Substitutions in a nanobody designed against the repressor ArsD

A phenylalanine near the start of a short helix, with a proline before it and basic residues on either side, marked the binding site on ArsD, a protein of bacterial arsenical resistance operons. All structures and binding outcomes described here came from computational prediction, and none was measured experimentally.

Target sequence: MKIEFYEPAMCCTTGLCGPSVDERLVRLNEDLRRLQAEEPGITVERYAINQRPFKFRDNADVYKLVTANGKKILPVTTVDGKVVKTRNYPSYDEMRAELDRGTHES

Starting nanobody: QVQLVESGGGLVRPGGSLRLSCAASGSSISSFDMGWYRQAPGKQRELVARINLDGDIEYADSVKGRFTISRDNAKNAVYLQMNSLKPEDTAVYYCNALVITDTPLDYWGQGTQVTVSS

Predicted complex (target, then binder):
């Protein structure tokens, strides 16, 4: 089971980002830690569009979404290569449901 | 617009070596992630090697330890050193330049044939 996050550019200009923390990312990190503790076989990877453009092209569905909608479609989440969320990060419940679906349906 | 021209392909015996070159013109490749892909007849194009701006390199498992990608931004060129060549390496090899800004800029060369045969 592989979860991949296709993310907007993570360039943070020095001092302009300040101590402001994106609470969506804090929540995501907490949810991912919980999920990985429950399911140690999960692989999680994250790709910023400005750092790993090849990864975006590698997934045709992700690439089509970005090409058609622009960067505002990000973040995009895939589970085992299939798009499950666009424009925002998935919640713990959403990720749990995808993992349970894959396990029962395989 | 970037134009990519591959060279250095040819016929080589198994176990031999070739060095492919990809000359870029029109713009500097210093802003692009660069890669080599190959396509054998009747097969899909597949990754051989790619190198990101930060120096991260990825090889296909089938070529690890035998092929080496490098870039030279001063010469506006990318190279693929291919050692210990096998018949299954026979393919057209393509150079690729990719960056995604407001729009994807995704450029390919015309390809150079590599044939590994007795």

Residues were numbered sequentially along each chain, without an antibody numbering scheme. On the target, a loop from I49 to R52 led into the helical stretch P53 to D58, which held that phenylalanine, F54; the helical residues Y63, V66, T67 and K71 completed the site. All substitutions were in the binder. Each step was made on, and compared with, the best design so far, called the reference.

Step 1 introduced D33E/D56E. Binder D33 in CDR1 had rested against target P53 and F54, and binder D56 in CDR2 against target R52. Predicted binding was much stronger, and the variant became the reference. E33 kept those contacts, reached target R52 and hydrogen-bonded to the F54 backbone, while E56 took over a salt bridge to R52 from binder D54. Binder N52, L53 and D54 now engaged target Q51. The extra methylene of glutamate probably brought the acids within better reach of their partners, although neither substitution could be credited alone.

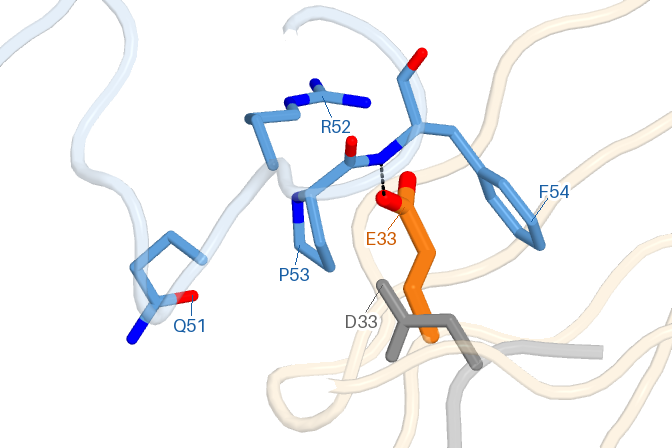
D33E beside target Q51, R52, P53 and F54, with the old side chain in gray, the new in orange and target residues in blue. These views use one predicted model apiece and draw its polar contacts as dashes; some don't hold up in repeat predictions, and the text doesn't count them.

Step 2 combined D54S/L98V. Binder D54 in CDR2 had hydrogen-bonded to target Q51, and L98 in CDR3 had lain against target P53, F54 and R57. The modelled interface deteriorated sharply, and the pair was dropped. Both new residues kept the same partners, so the contacts did not explain the loss. A smaller side chain at 98 or less negative charge near this basic site may have contributed.

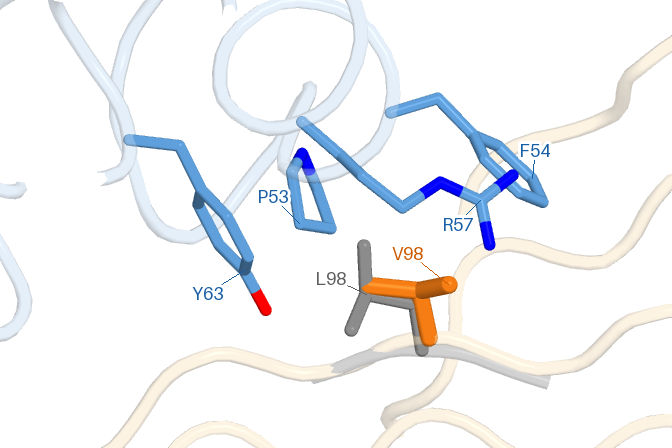
L98V with target P53, F54, R57 and Y63.

Step 3 tested L98W/P104L in CDR3, replacing the leucine over target P53, F54 and R57 and a proline that touched target Y63 and T67. The pair was predicted to diminish binding greatly and was discarded. No reliable binding mode emerged. Tryptophan may have been too bulky, or the loop may have needed the rigidity of proline.

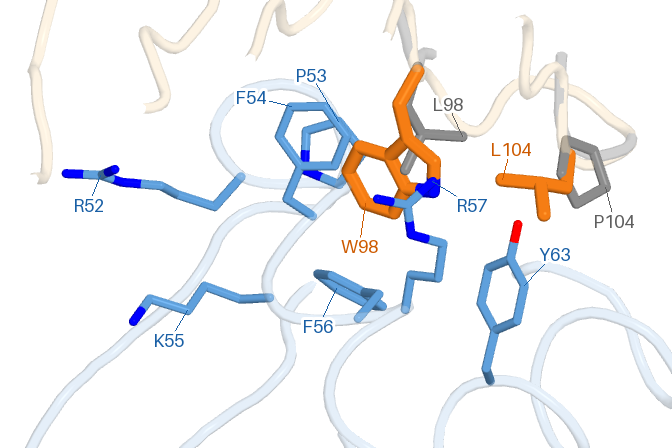
L98W/P104L overlaid on the reference pose, with target R52, P53, F54, K55, F56, R57 and Y63.

In step 4, E56D/L98F shortened the binder acid paired with target R52 and put an aromatic ring in place of the leucine beside target F54. Predicted binding was far weaker, and the reference stood. D56 kept the salt bridge and F98 additionally reached target Y63, but binder N52 and D54 lost their hydrogen bonds to target Q51. Either substitution could have displaced CDR2.

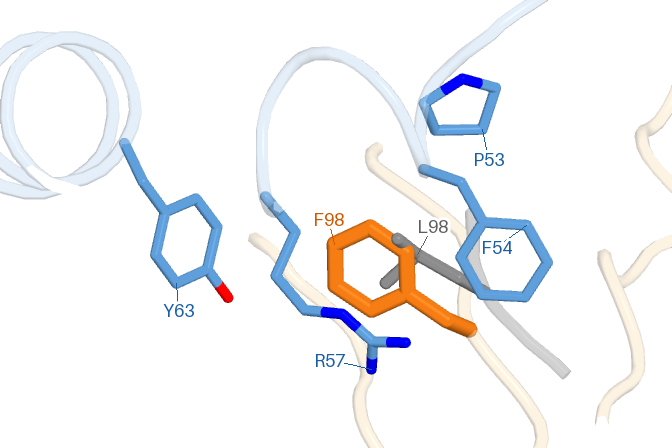
L98F with target P53, F54, R57 and Y63.

Step 5, E56G/N96S, altered the same acid together with binder N96 in CDR3, which touched target F54 and hydrogen-bonded to target R57. The modelled interface deteriorated, and neither substitution was kept. S96 preserved both interactions, whereas G56 had no stable partner and the CDR2 hydrogen bonds to target Q51 again disappeared. New contacts from binder D106 to target Y63 and binder W108 to target R57 apparently did not compensate.

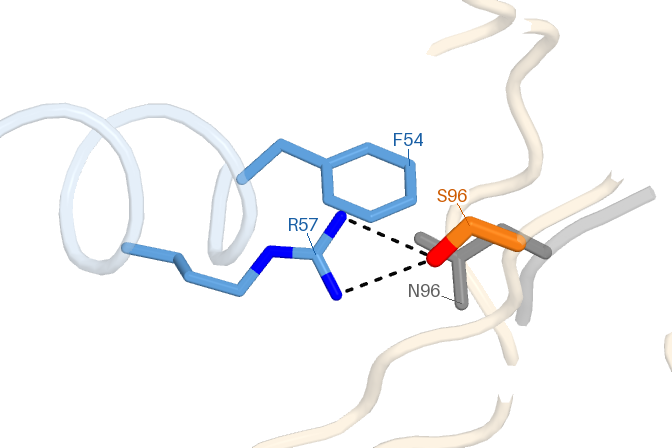
N96S with target F54 and R57.

Step 6 made N96I alone, at the asparagine contacting target F54 and R57. It was predicted to diminish binding severely and was rejected. Isoleucine still touched F54 but could not hydrogen-bond to R57, and the bond from binder framework residue Y37 to R57 was lost too. The arginine seemed to need polar partners here.

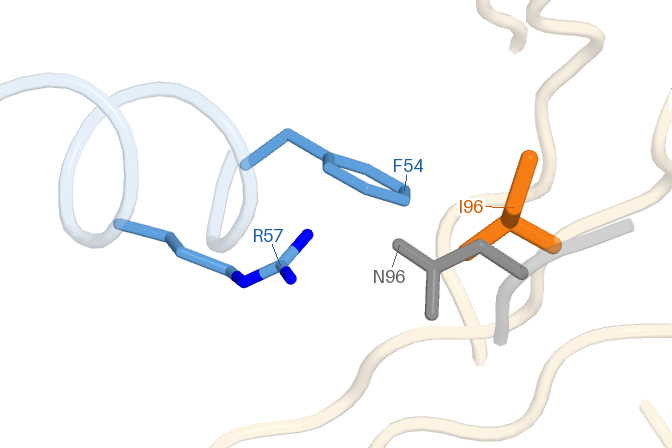
N96I with target F54 and R57.

Step 7 introduced L53K in CDR2, where the leucine had leaned on target Q51. Predicted binding was stronger, and this variant became the reference. K53 lay against target N50 instead. A flexible side chain with a charged tip plausibly suited this polar loop better than leucine, although it formed no salt bridge.

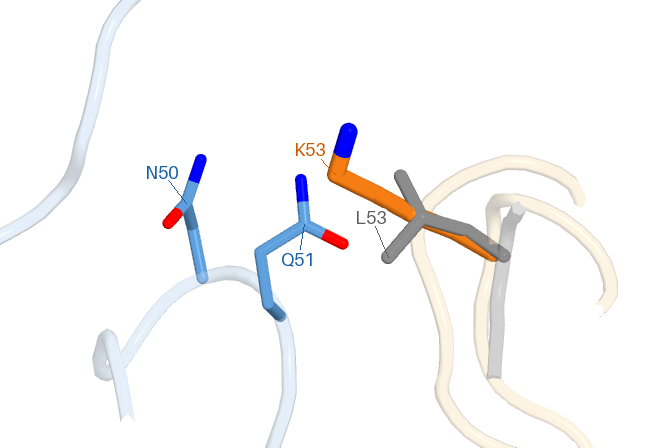
L53K with target N50 and Q51.

Step 8 examined P104H, at the binder proline next to target Y63 and T67. The modelled interface deteriorated greatly, so proline stayed. As with the earlier variant carrying leucine here, the complex could not be placed with confidence. Proline probably both shaped CDR3 and offered a compact surface to the tyrosine ring.

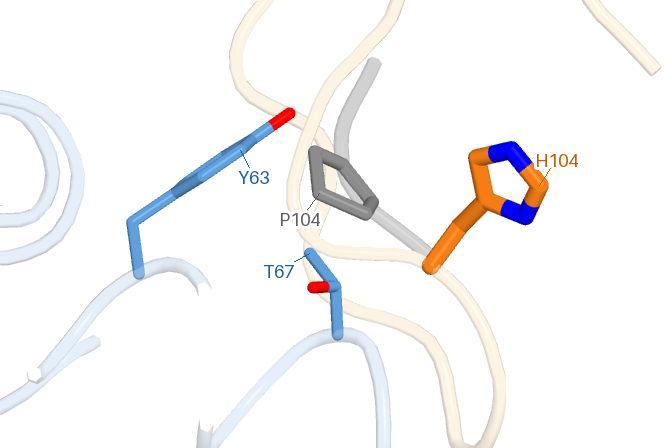
P104H with target Y63 and T67.

Step 9 paired K53Q/E58Q in CDR2. Binder K53 had contacted target N50, and binder E58 had formed salt bridges with target R52 and K55. Predicted binding was much weaker, and both were discarded. Q53 only grazed N50, and Q58 only grazed K55. Losing the salt bridges was a likely cause, though the lysine was removed at the same time.

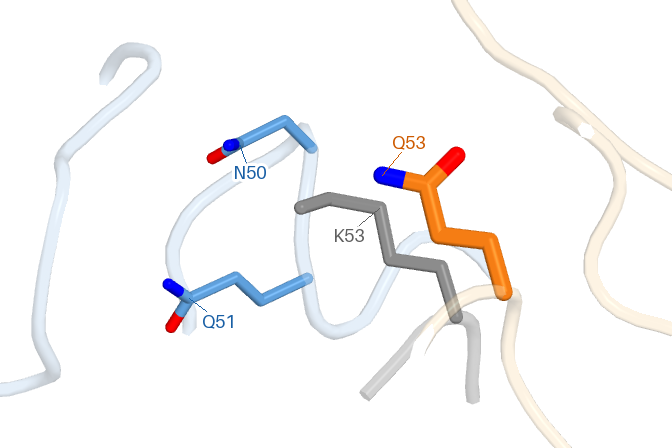
K53Q with target N50 and Q51.

Step 10 tested E33F/L98I. Both original residues had covered target P53 and F54; E33 also bonded to target R52 and the F54 backbone, and L98 touched target R57. The pair was predicted to diminish binding markedly and was not retained. No dependable pose was found. Phenylalanine could make neither polar interaction of E33, and the branching of isoleucine may have added a poor fit.

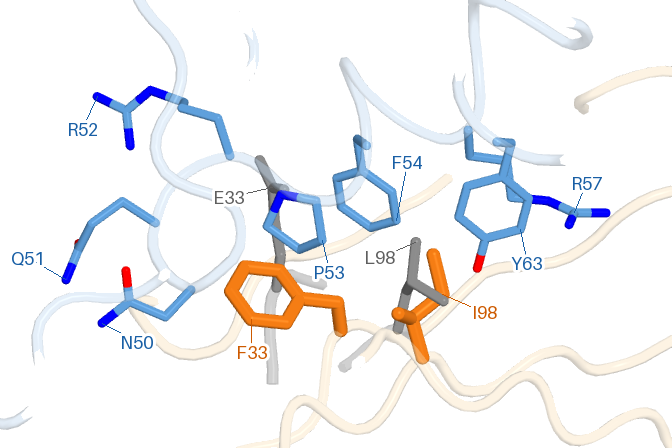
E33F/L98I with target N50, Q51, R52, P53, F54, R57 and Y63.

In step 11, G35L added a side chain to a CDR1 glycine that had only marginal contact with target F54. Predicted binding was weaker, and glycine was retained. L35 and binder L47 both met F54, but binder R50 lost its salt bridge with target D58 and shifted toward target Q51 and R52. The leucine may have filled space that F54 needed, disturbing its neighbours.

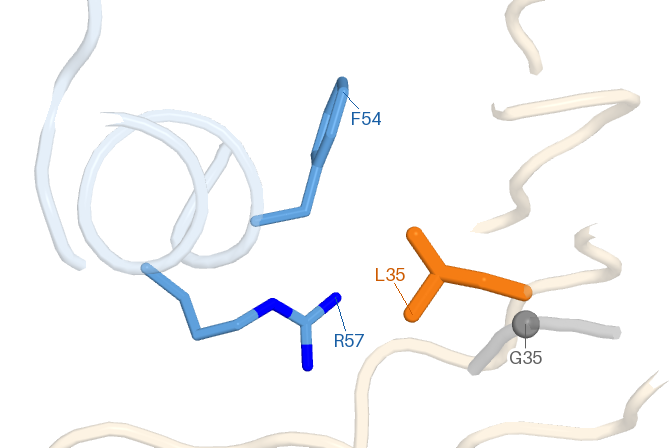
G35L with target F54 and R57.

Step 12 made T101I in CDR3, where threonine had just brushed target K71. Predicted binding was essentially unchanged, and the reference remained. I101 formed a backbone hydrogen bond with K71, suggesting that the side chain itself mattered little at this edge of the site.

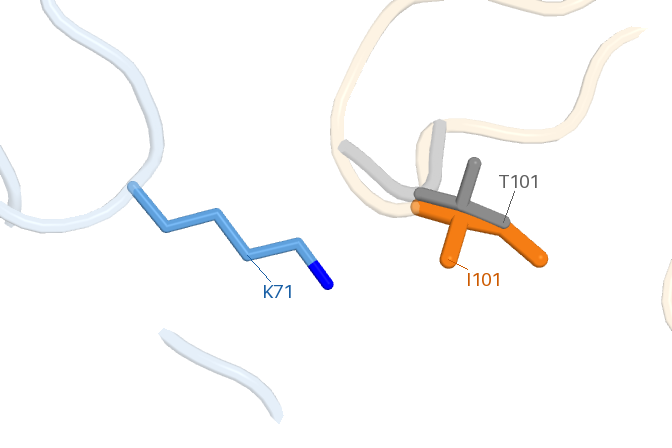
T101I with target K71.

Step 13 combined R50T/L98S. Binder R50 in CDR2 had lain along target F54 and paired with target D58, despite the like charges of target K55 and R57 nearby; L98 had also bordered F54. The modelled interface deteriorated severely, and the variant was set aside. Its position on the target was uncertain. Two small polar residues probably left F54 poorly enclosed, and threonine could not replace the salt bridge.

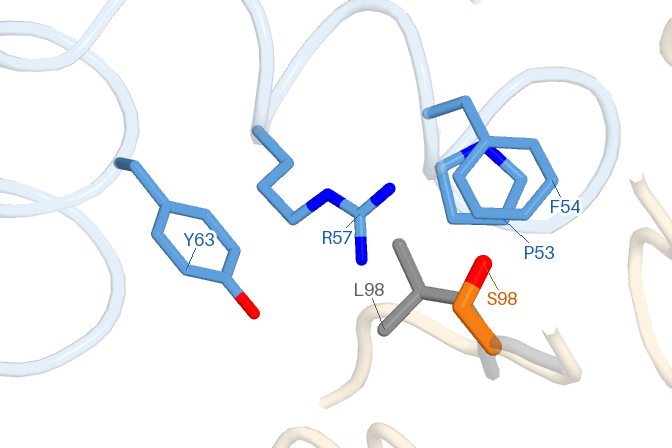
L98S overlaid on the reference pose, with target P53, F54, R57 and Y63.

Step 14, D54Q/E56W, replaced the binder aspartate bonded to target Q51 and the glutamate that, in this reference, only skimmed target R52. Predicted binding was far weaker, and neither was adopted. The new residues found no lasting partners, and binder E33 and N52 lost their hydrogen bonds to the target backbone. Reduced charge complementarity or added bulk could have been responsible.

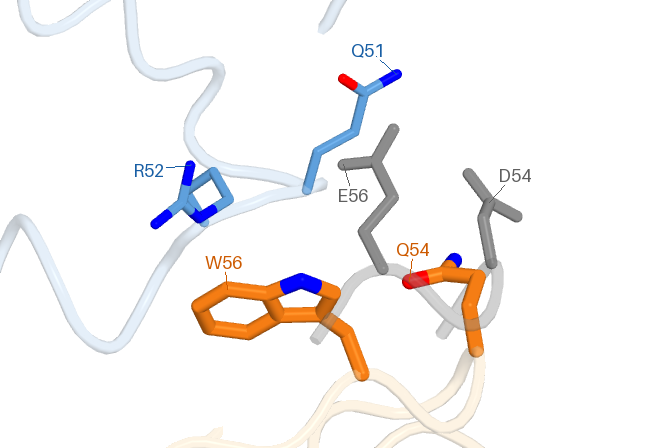
D54Q/E56W with target Q51 and R52.

Step 15 made E56S alone, at that same light contact with target R52. It was predicted to diminish binding greatly and was rejected. S56 made no persistent contact, binder N52 and D54 lost hydrogen bonds to target Q51, and binder E58 lost its salt bridge with target K55. Every replacement of E56 had cost the bond from N52 to the Q51 backbone, suggesting that this glutamate helped position CDR2.

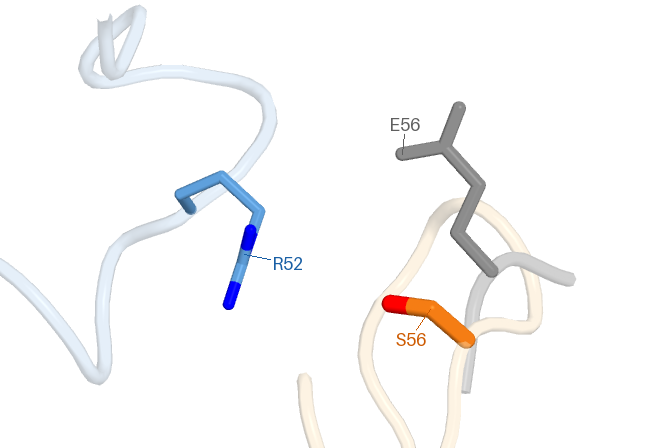
E56S with target R52.

Step 16 introduced K53R/L98P, at the binder lysine beside target N50 and the leucine against target P53, F54 and R57. The modelled interface deteriorated sharply, leaving the reference in place. No trustworthy pose was obtained. Arginine conserved the charge, so distortion of the CDR3 backbone by proline seemed the likelier cause, though this was not isolated.

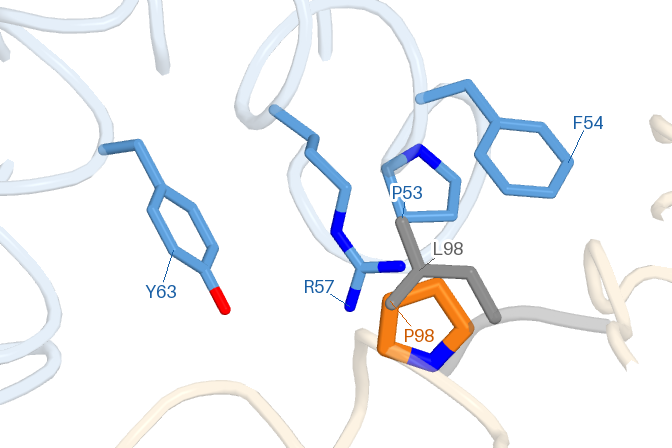
L98P with target P53, F54, R57 and Y63.

Step 17 tested M34L in CDR1, where methionine made only glancing contact with target F54. Predicted binding stayed about the same, and the substitution was not carried forward. Leucine was equally remote from F54, consistent with a position that usually faces the nanobody core.

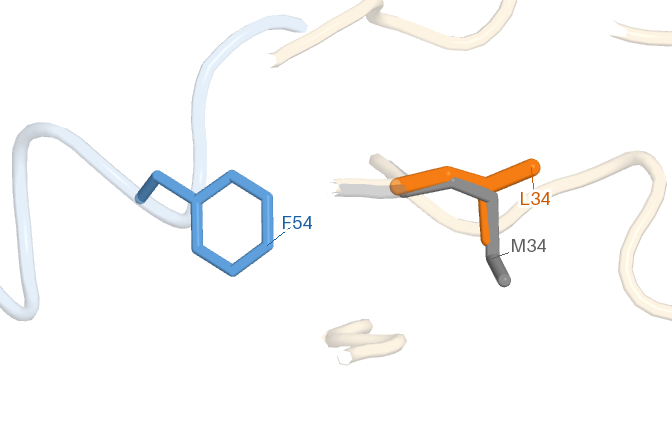
M34L with target F54.

Step 18 made R50M, at the binder arginine that flanked target F54 and paired with target D58. Predicted binding was much weaker, and arginine was kept. The nanobody adopted a different pose, with M50 against target P53, F54 and R57. Although methionine removed the like-charge proximity to target K55 and R57, the lost salt bridge had probably helped fix the orientation.

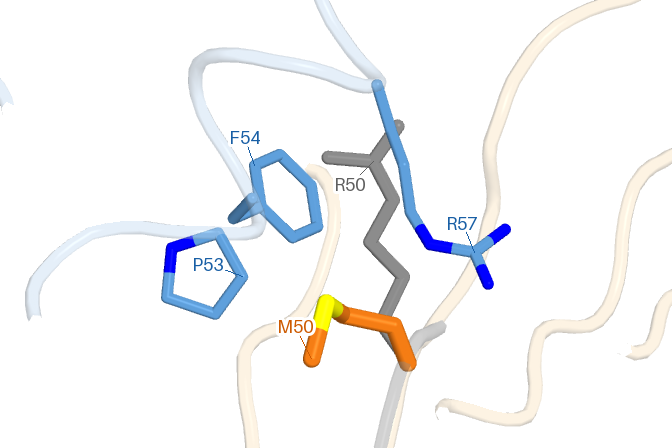
R50M with target P53, F54 and R57, the earlier binder overlaid on the new pose.

The best design overall was the reference from step 7, carrying D33E/L53K/D56E. Its interface was modelled with confidence, and its predicted binding was much stronger than that of the starting nanobody.

Final nanobody: QVQLVESGGGLVRPGGSLRLSCAASGSSISSFEMGWYRQAPGKQRELVARINKDGEIEYADSVKGRFTISRDNAKNAVYLQMNSLKPEDTAVYYCNALVITDTPLDYWGQGTQVTVSS

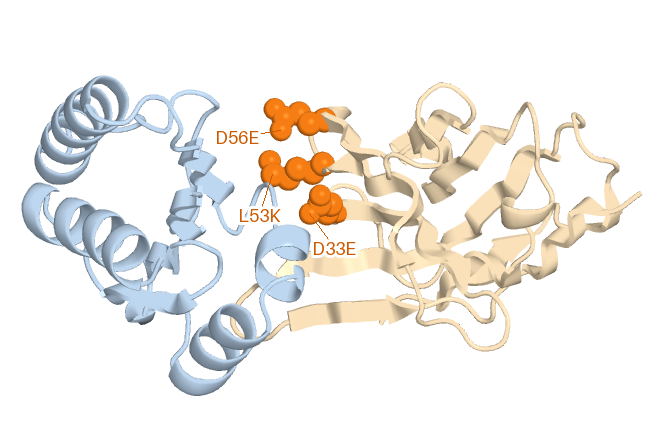
The final complex, with the target in pale blue, the binder in pale orange and side chains differing from the start as orange spheres.

The predictions favored a close fit around target P53 and F54, supplied by binder L98, the aliphatic parts of E33 and R50, and I100, which also reached target I49, F56 and Y63. Position 35 did better as glycine than as leucine. Every variant replacing L98 fared much worse, although each carried a second substitution. Against target Y63 and T67, proline was preferred at binder position 104.

Around this core, the predictions favored matched polar partners: binder glutamates at 33, 56 and 58 facing target R52 and K55; binder N52 and D54 bonding to target Q51; binder K53 beside target N50; binder Y37, N96 and D106 holding target R57; and binder R50 paired with target D58. They disfavored removing the CDR2 acids, crowding target F54, and exchanging the polar residues at binder positions 50 or 96 for hydrophobic ones.